Client: The target is the DUF2997 domain-containing protein from a Microgenomates group bacterium.
Target sequence: MADKITIIIHTERGEQTIVVDARVAGCLADGAFDAYEALYDGHGKLLNSRSEGVAGDLAKAGDVLRSVFNEVVYQAPQPPQKP
Starting antibody Fv, HC then LC, each chain numbered sequentially: VH: QVQLQESGPGLVKPSETLSLTCTVSGGSSSFNRHYLGWIRQPPGKGLEWIGSIRRTGKIYYNPSLKSRVTISVDTSKNQFSLKMNSMTAADTAVYYCARSDYEFFFPKGVILAQWIDYWGQGTLVTVSS VL: QSALTQPPSVSGAPGQRVAISCTGSSANIGDGGYVHWYQQLPRTAPKLLIYGNNKRPSGVPDRFSGSQSGTSASLVITGLQPEDEADYFCQSGGSGPFLYVFGTGTKVTVL
Every structure and every binding outcome discussed here is computed from a modelled interface, not measured.
The first mutation is HC Leu112Phe, in CDR-H3. In the starting design, which serves as the reference, HC Leu112 rests against target Phe33. How does the mutant fare?

Consultant: Predicted binding is unchanged, so the reference stays as it is. HC Phe112 keeps the contact with target Phe33 and adds one with target Tyr36. Both side chains are nonpolar and suit an aromatic surface, so the extra ring probably adds little that leucine doesn't already supply.

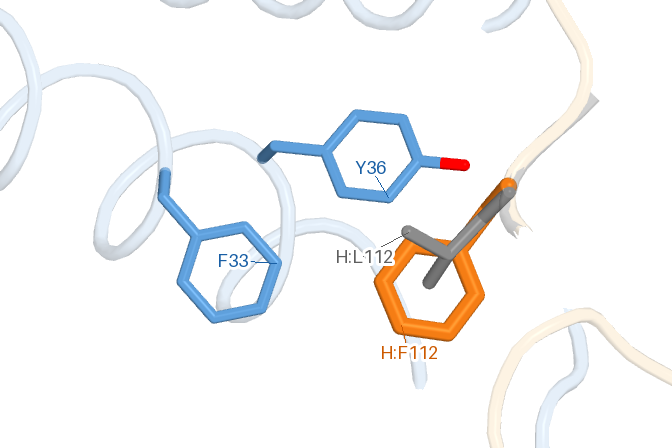
HC Leu112Phe in close-up, with the old side chain in gray, the new one in orange and target residues Phe33 and Tyr36 in blue. These views use one predicted model apiece and draw its polar contacts as dashes; the text follows the consensus of the predictions, so the two can differ.

Client: Next is HC Tyr102Arg, also in CDR-H3. The tyrosine lies against target Phe33, so this puts a positive charge where an aromatic ring was. What is the prediction?

Consultant: The mutant ranks level with the reference, which is kept. HC Arg102 still lies against target Phe33. A plausible reading is that the long carbon chain of arginine covers the ring about as well as tyrosine does.

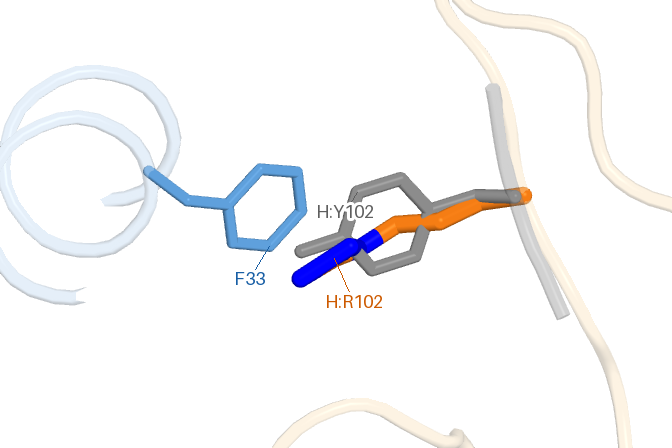
HC Tyr102Arg in close-up, with target residue Phe33.

Client: Now a pair: HC Arg33Phe in CDR-H1 with LC Ser95Gly in CDR-L3. HC Arg33 sits close to target Arg66, like charge facing like charge, and LC Ser95 has no steady contact with the target. Does the double mutant gain or lose?

Consultant: It ranks worse, and neither mutation is carried forward. Neither new residue has a reliably modelled position. Relieving the repulsion near target Arg66 might have been expected to help, so the contacts don't explain the loss, and the pair can't show which mutation is responsible.

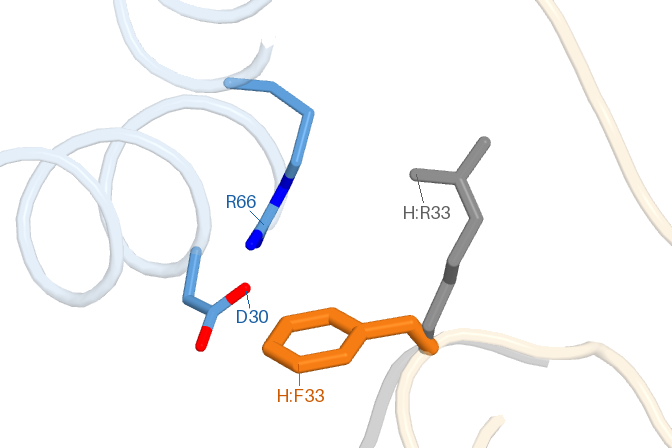
HC Arg33Phe laid onto the reference's pose, with target residues Asp30 and Arg66.

Client: Back to HC position 102, this time as HC Tyr102Ile/LC Ser95Glu. The tyrosine's partner is target Phe33, and the LC serine again has no steady partner. What happens?

Consultant: Predicted affinity neither increases nor decreases, and the reference stands. HC Ile102 remains against target Phe33, as a nonpolar side chain reasonably can, while LC Glu95 makes only marginal contact with target His43. Elsewhere, HC Arg33 comes to rest on target Phe33, and HC Tyr61 forms a backbone-to-backbone hydrogen bond with target Gly42. These additions bring no visible benefit in the ranking.

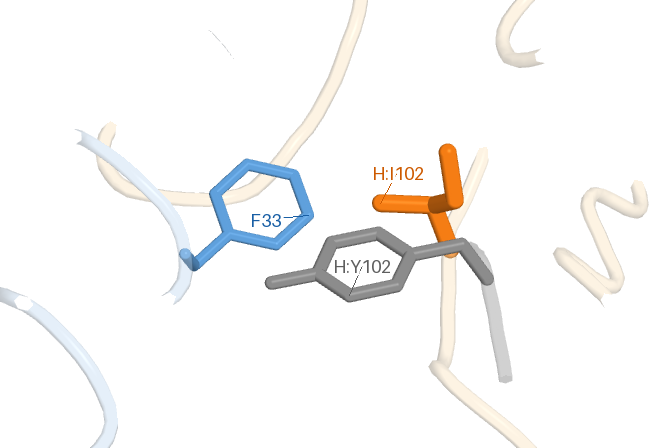
HC Tyr102Ile in close-up, with target residue Phe33.

Client: Two CDR-H3 residues change together in HC Tyr102Gln/HC Leu112His. Both originals touch target Phe33, and both replacements are more polar. Is the mutant expected to be a stronger or a weaker binder?

Consultant: Neither: it is about equal, and the reference is retained. HC Gln102 stays on target Phe33, while HC His112 moves its contact to target Tyr36 and hydrogen-bonds to it. HC Arg33 also reaches target Phe33, HC Tyr60 touches target Gly44, and HC Tyr61 pairs backbone to backbone with target Gly42. One inference is that the new polar contact makes up for the lost nonpolar one at position 112.

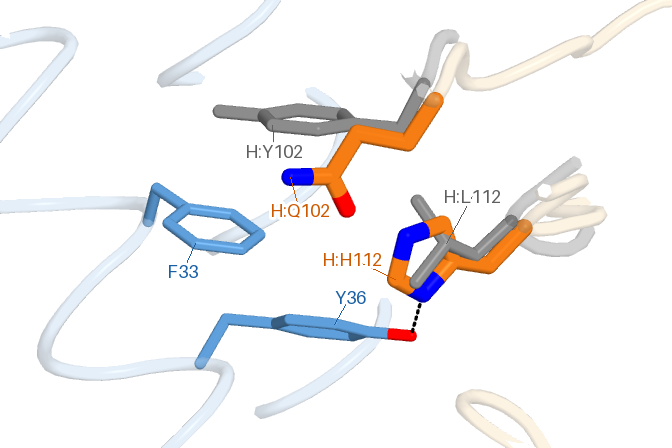
HC Leu112His and HC Tyr102Gln in close-up, with target residues Phe33 and Tyr36.

Client: The next mutant puts in two acids: HC Tyr60Asp in CDR-H2 and HC Tyr102Asp in CDR-H3. HC Tyr60 contacts target Gly42, and HC Tyr102 contacts target Phe33. What do the predictions say?

Consultant: Predicted binding is reduced, so both tyrosines stay. Neither aspartate is placed with confidence. A short, charged side chain is a poor substitute for a large aromatic one, which may be the reason, but the two mutations can't be separated here.

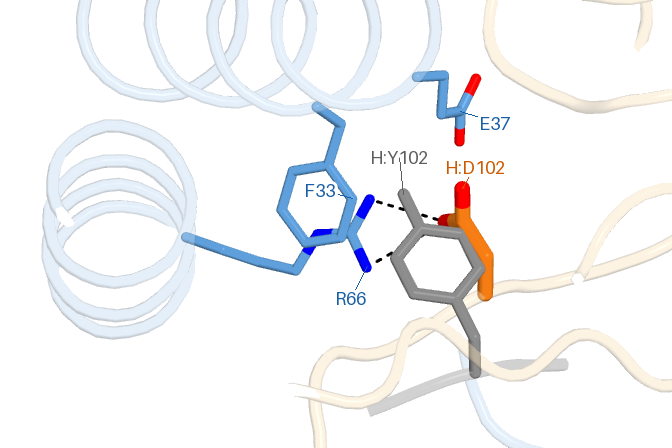
HC Tyr102Asp in close-up, with target residues Phe33, Glu37 and Arg66.

Client: HC Tyr102Phe is a much smaller change, removing only the hydroxyl from the residue that touches target Phe33. Does that matter?

Consultant: Apparently not. The mutant ranks alongside the reference, which remains in place. HC Phe102 keeps the same contact, and HC Arg54 gains one with target Glu37. The hydroxyl made no listed bond to the target, so its loss would be expected to cost little.

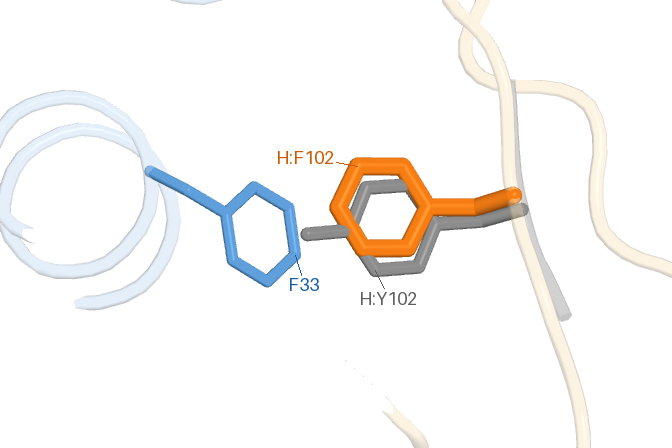
HC Tyr102Phe in close-up, with target residue Phe33.

Client: HC Tyr60Arg/HC Leu112Val swaps the CDR-H2 tyrosine beside target Gly42 for a charged residue, and trims the CDR-H3 leucine on target Phe33. How does it rank?

Consultant: Worse, and the reference is unchanged. Neither HC Arg60 nor HC Val112 settles into a dependable modelled position. Valine is smaller than leucine and arginine lacks tyrosine's ring, so either could lose contact; the pair leaves open which one matters.

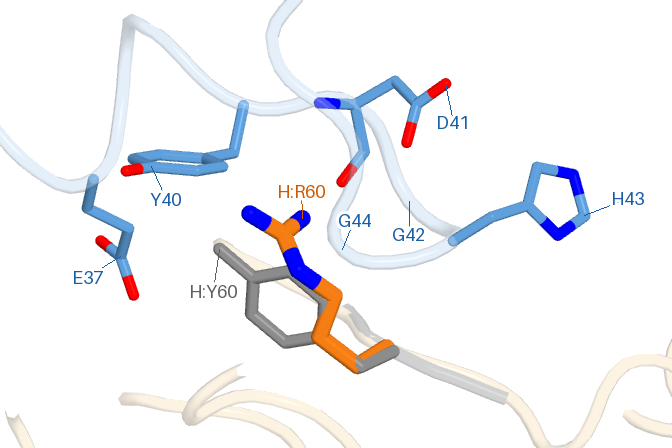
HC Tyr60Arg laid onto the reference's pose, with target residues Glu37, Tyr40, Asp41, Gly42, His43 and Gly44.

Client: In CDR-H2, HC Lys58 lies against target Glu37 and hydrogen-bonds to the backbone of target Tyr40. HC Lys58Arg keeps the positive charge but changes the group that carries it. What follows?

Consultant: Predicted affinity increases, and this mutant becomes the new reference. HC Arg58 still lies against target Glu37, and now hydrogen-bonds to the backbone of both target Glu37 and target Tyr40. Arginine can form more hydrogen bonds than lysine, which probably accounts for the gain.

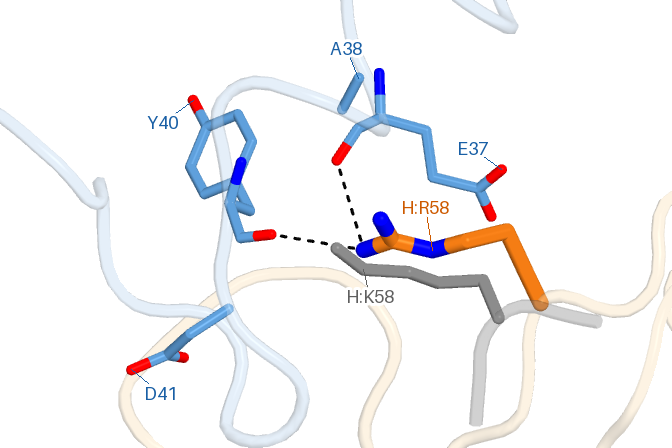
HC Lys58Arg in close-up, with target residues Glu37, Ala38, Tyr40 and Asp41.

Client: With HC Arg58 in place, the next pair is HC Phe31Ser in CDR-H1 and LC Lys55Met in CDR-L2. Neither original residue has a steady contact with the target. Can changing them make a difference?

Consultant: The double mutant is expected to be a stronger binder, and both mutations enter the reference. HC Ser31 still has no steady contact, whereas LC Met55 now rests on target Pro83. A nonpolar side chain suits proline better than a charged one, so methionine may be contributing, but the two mutations were never tested apart.

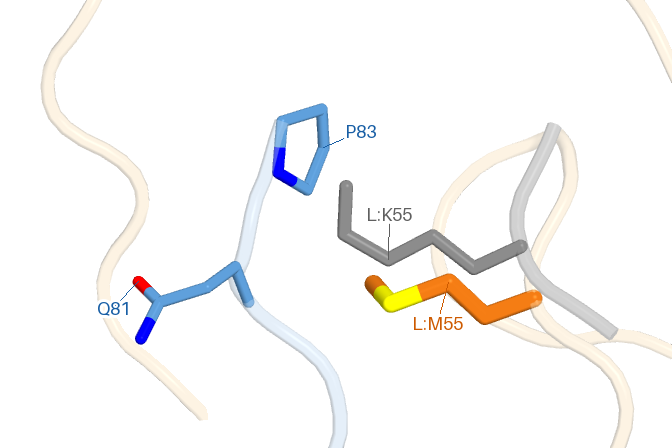
LC Lys55Met in close-up, with target residues Gln81 and Pro83.

Client: HC Phe104, in CDR-H3, lies against target Phe33, Tyr36 and Ala59, and its backbone hydrogen-bonds to target Lys82. HC Phe104Trp offers a larger aromatic. Does size help?

Consultant: The mutant ranks worse, so phenylalanine stays. HC Trp104 actually keeps all those contacts and adds target Gly62 and Asp63, while LC Met55 also reaches target Gln81 and Lys82. A salt bridge between HC Arg58 and target Glu37 disappears. The contact list alone doesn't explain the drop; perhaps the bulkier ring system is harder to accommodate.

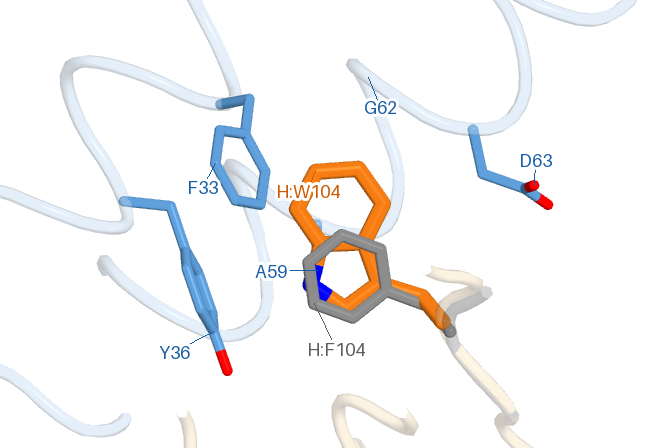
HC Phe104Trp in close-up, with target residues Phe33, Tyr36, Ala59, Gly62 and Asp63.

Client: LC Ser95 in CDR-L3 still has no steady partner on the target. What does LC Ser95Asp do on its own?

Consultant: Predicted binding is unchanged, and serine is kept. LC Asp95 does find a partner, forming a salt bridge with target Lys45 and a hydrogen bond to it from its own backbone. Opposite charges attract, but the cost of taking them out of water may cancel the benefit.

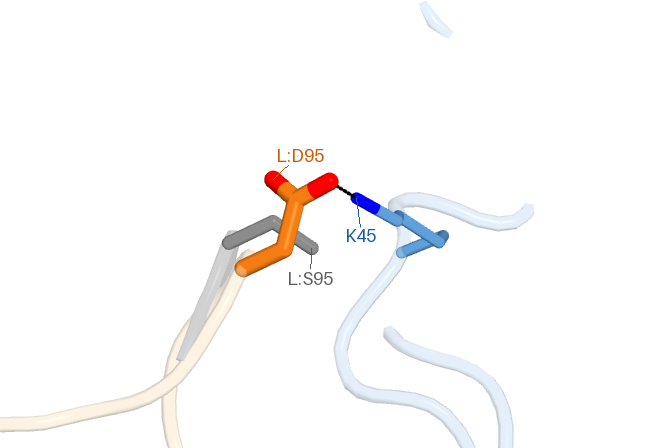
LC Ser95Asp in close-up, with target residue Lys45.

Client: HC Phe104 comes up again, now as HC Phe104Ser. The phenylalanine's contacts are target Phe33, Tyr36 and Ala59, plus the backbone hydrogen bond to target Lys82. What becomes of them?

Consultant: The mutant ranks far worse, and the reference holds. HC Ser104 has no dependable modelled position, so none of those contacts can be counted on. A small polar side chain can't replace the nonpolar surface of phenylalanine, which is the likely reason for so large a loss.

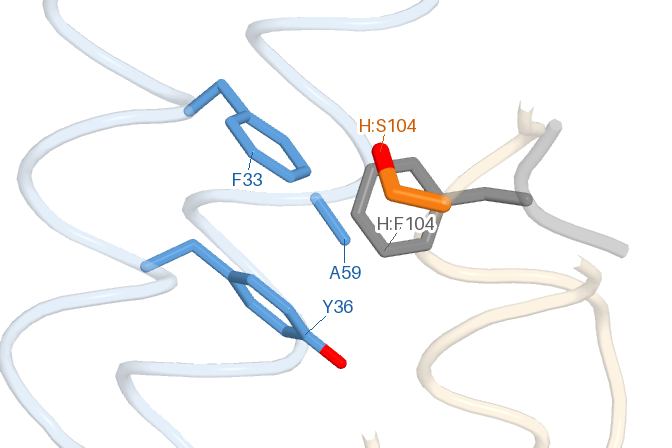
HC Phe104Ser laid onto the reference's pose, with target residues Phe33, Tyr36 and Ala59.

Client: HC Tyr35Phe/HC Arg58Asn touches CDR-H1 and CDR-H2 together. HC Tyr35 lies on target Phe33 and hydrogen-bonds to target Glu37. HC Arg58 contacts target Glu37, forms a salt bridge with it, and hydrogen-bonds to the backbone of target Glu37 and Tyr40. How does the mutant compare?

Consultant: It is expected to be a weaker binder, and neither mutation is kept. HC Phe35 still covers target Phe33 but has no hydrogen bond to target Glu37. HC Asn58 only touches target Glu37, without the salt bridge or the backbone hydrogen bonds. Losing polar and charged partners around an acidic residue fits the result, though the share of each mutation is unknown.

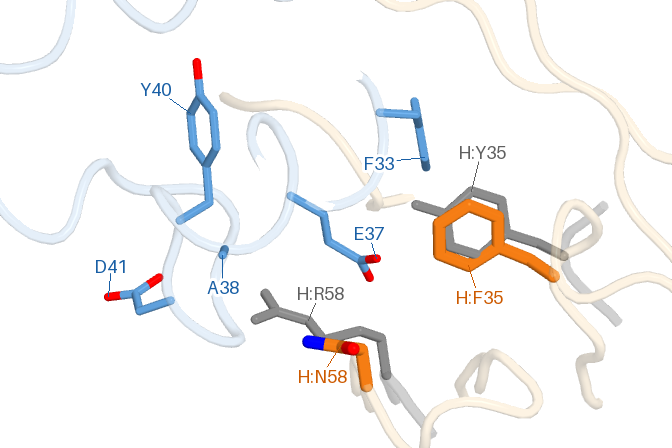
HC Arg58Asn and HC Tyr35Phe in close-up, with target residues Phe33, Glu37, Ala38, Tyr40 and Asp41.

Client: HC Tyr35Asn tests that CDR-H1 position alone. The tyrosine provides both the contact with target Phe33 and the hydrogen bond to target Glu37. Can asparagine stand in?

Consultant: Predicted affinity decreases sharply, and tyrosine remains. HC Asn35 has no steady contact with the target, and the whole modelled pose shifts. HC Arg54 touches target Glu37 and LC Tyr51 gains target Pro80, but the salt bridge from HC Arg58 to target Glu37 is gone. Asparagine is polar but has no aromatic ring to cover target Phe33, a likely part of the problem.

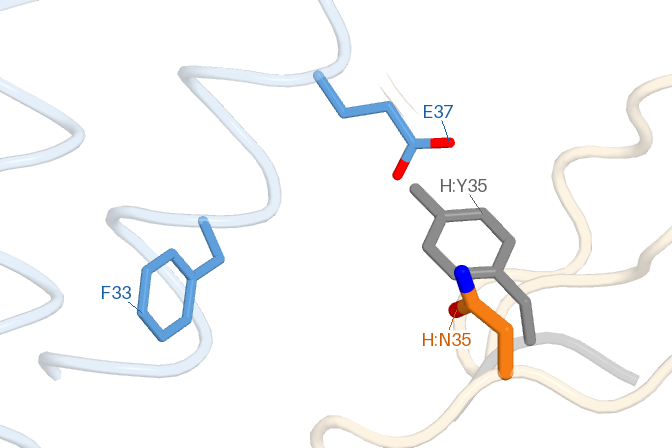
HC Tyr35Asn in close-up, with target residues Phe33 and Glu37.

Client: HC Tyr102 returns as HC Tyr102Thr, a much smaller side chain facing target Phe33. What is predicted against the current reference?

Consultant: Predicted binding is improved, and the mutation is carried forward. HC Thr102 still touches target Phe33. The larger change is next door in CDR-H1, where HC Asn32 now contacts target Asp30, hydrogen-bonds to its backbone, and hydrogen-bonds to target Asp34. The salt bridge between HC Arg58 and target Glu37 is lost. The new polar contacts of HC Asn32 may explain the net gain.

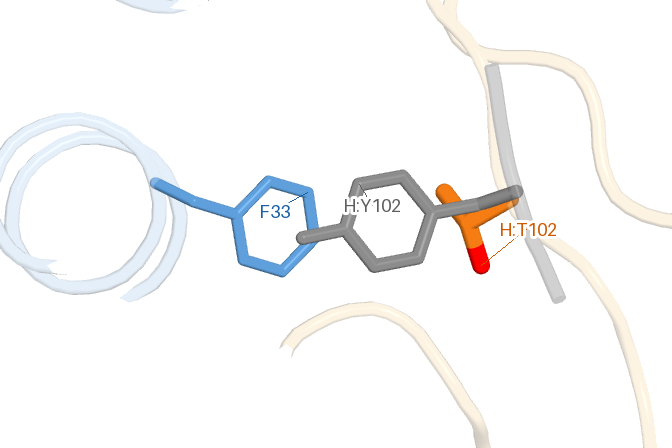
HC Tyr102Thr in close-up, with target residue Phe33.

Client: Then HC Asn32Gly/HC Arg54His. HC Asn32 has the contacts with target Asp30 and Asp34 just described. HC Arg54, in CDR-H2, lies on target Phe33 and Glu37 and forms salt bridges with target Asp34 and Glu37. What does the pair do?

Consultant: It ranks far worse, and the reference is kept. Neither HC Gly32 nor HC His54 is confidently placed. Glycine has no side chain to bond with, and histidine is usually less positively charged than arginine, so a weaker hold on the target's acids is a fair inference. The pair doesn't divide the blame.

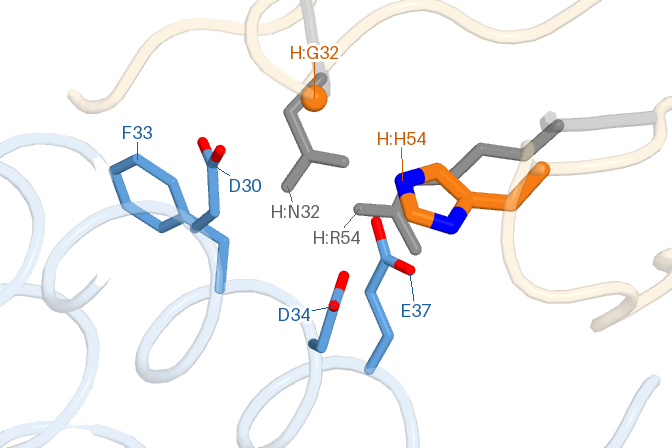
HC Arg54His and HC Asn32Gly in close-up, with target residues Asp30, Phe33, Asp34 and Glu37.

Client: Which design ends up as the overall best?

Consultant: The one carrying HC Phe31Ser, HC Lys58Arg, HC Tyr102Thr and LC Lys55Met. It ranks far better than the starting design, with moderate confidence in its modelled interface.
Final design, HC then LC: VH: QVQLQESGPGLVKPSETLSLTCTVSGGSSSSNRHYLGWIRQPPGKGLEWIGSIRRTGRIYYNPSLKSRVTISVDTSKNQFSLKMNSMTAADTAVYYCARSDTEFFFPKGVILAQWIDYWGQGTLVTVSS VL: QSALTQPPSVSGAPGQRVAISCTGSSANIGDGGYVHWYQQLPRTAPKLLIYGNNMRPSGVPDRFSGSQSGTSASLVITGLQPEDEADYFCQSGGSGPFLYVFGTGTKVTVL

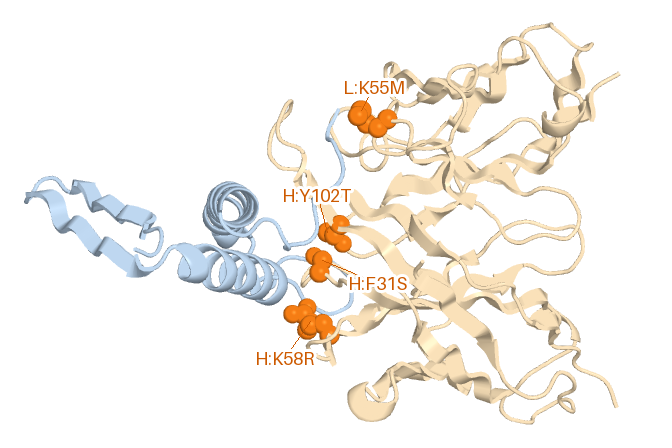
The whole final complex, with the target in pale blue, the binder in pale orange and the side chains that differ from the start as orange spheres.

Client: What, then, does this target want from a binder?

Consultant: The predictions favor an aromatic core ringed by positive charge. At HC 104, phenylalanine suits target Phe33, Tyr36 and Ala59; serine is far worse and even tryptophan loses ground. HC 35 wants tyrosine, which covers target Phe33 and bonds to target Glu37. Asparagine fails there alone, while phenylalanine was tried only alongside another mutation.

Around target Asp34 and Glu37, HC 58 favors arginine over lysine. Keeping HC Arg54 and HC Asn32 also looks prudent, though they were changed only together.

HC 102 is tolerant: arginine and phenylalanine alone change nothing, and threonine helps in the later reference. Aspartate there appeared only in a losing pair. HC 112 accepts phenylalanine, and histidine in a neutral pair. HC Tyr60 is best left alone, since both pairs that replaced it rank worse, but neither isolates it. Near target Pro83, a nonpolar residue at LC 55 looks promising, with the credit shared. At LC 95, an added acid brings no predicted gain, even when it finds a salt bridge.

What to avoid, then, is trading the central aromatics for small polar residues, or judging a mutation by its number of contacts alone.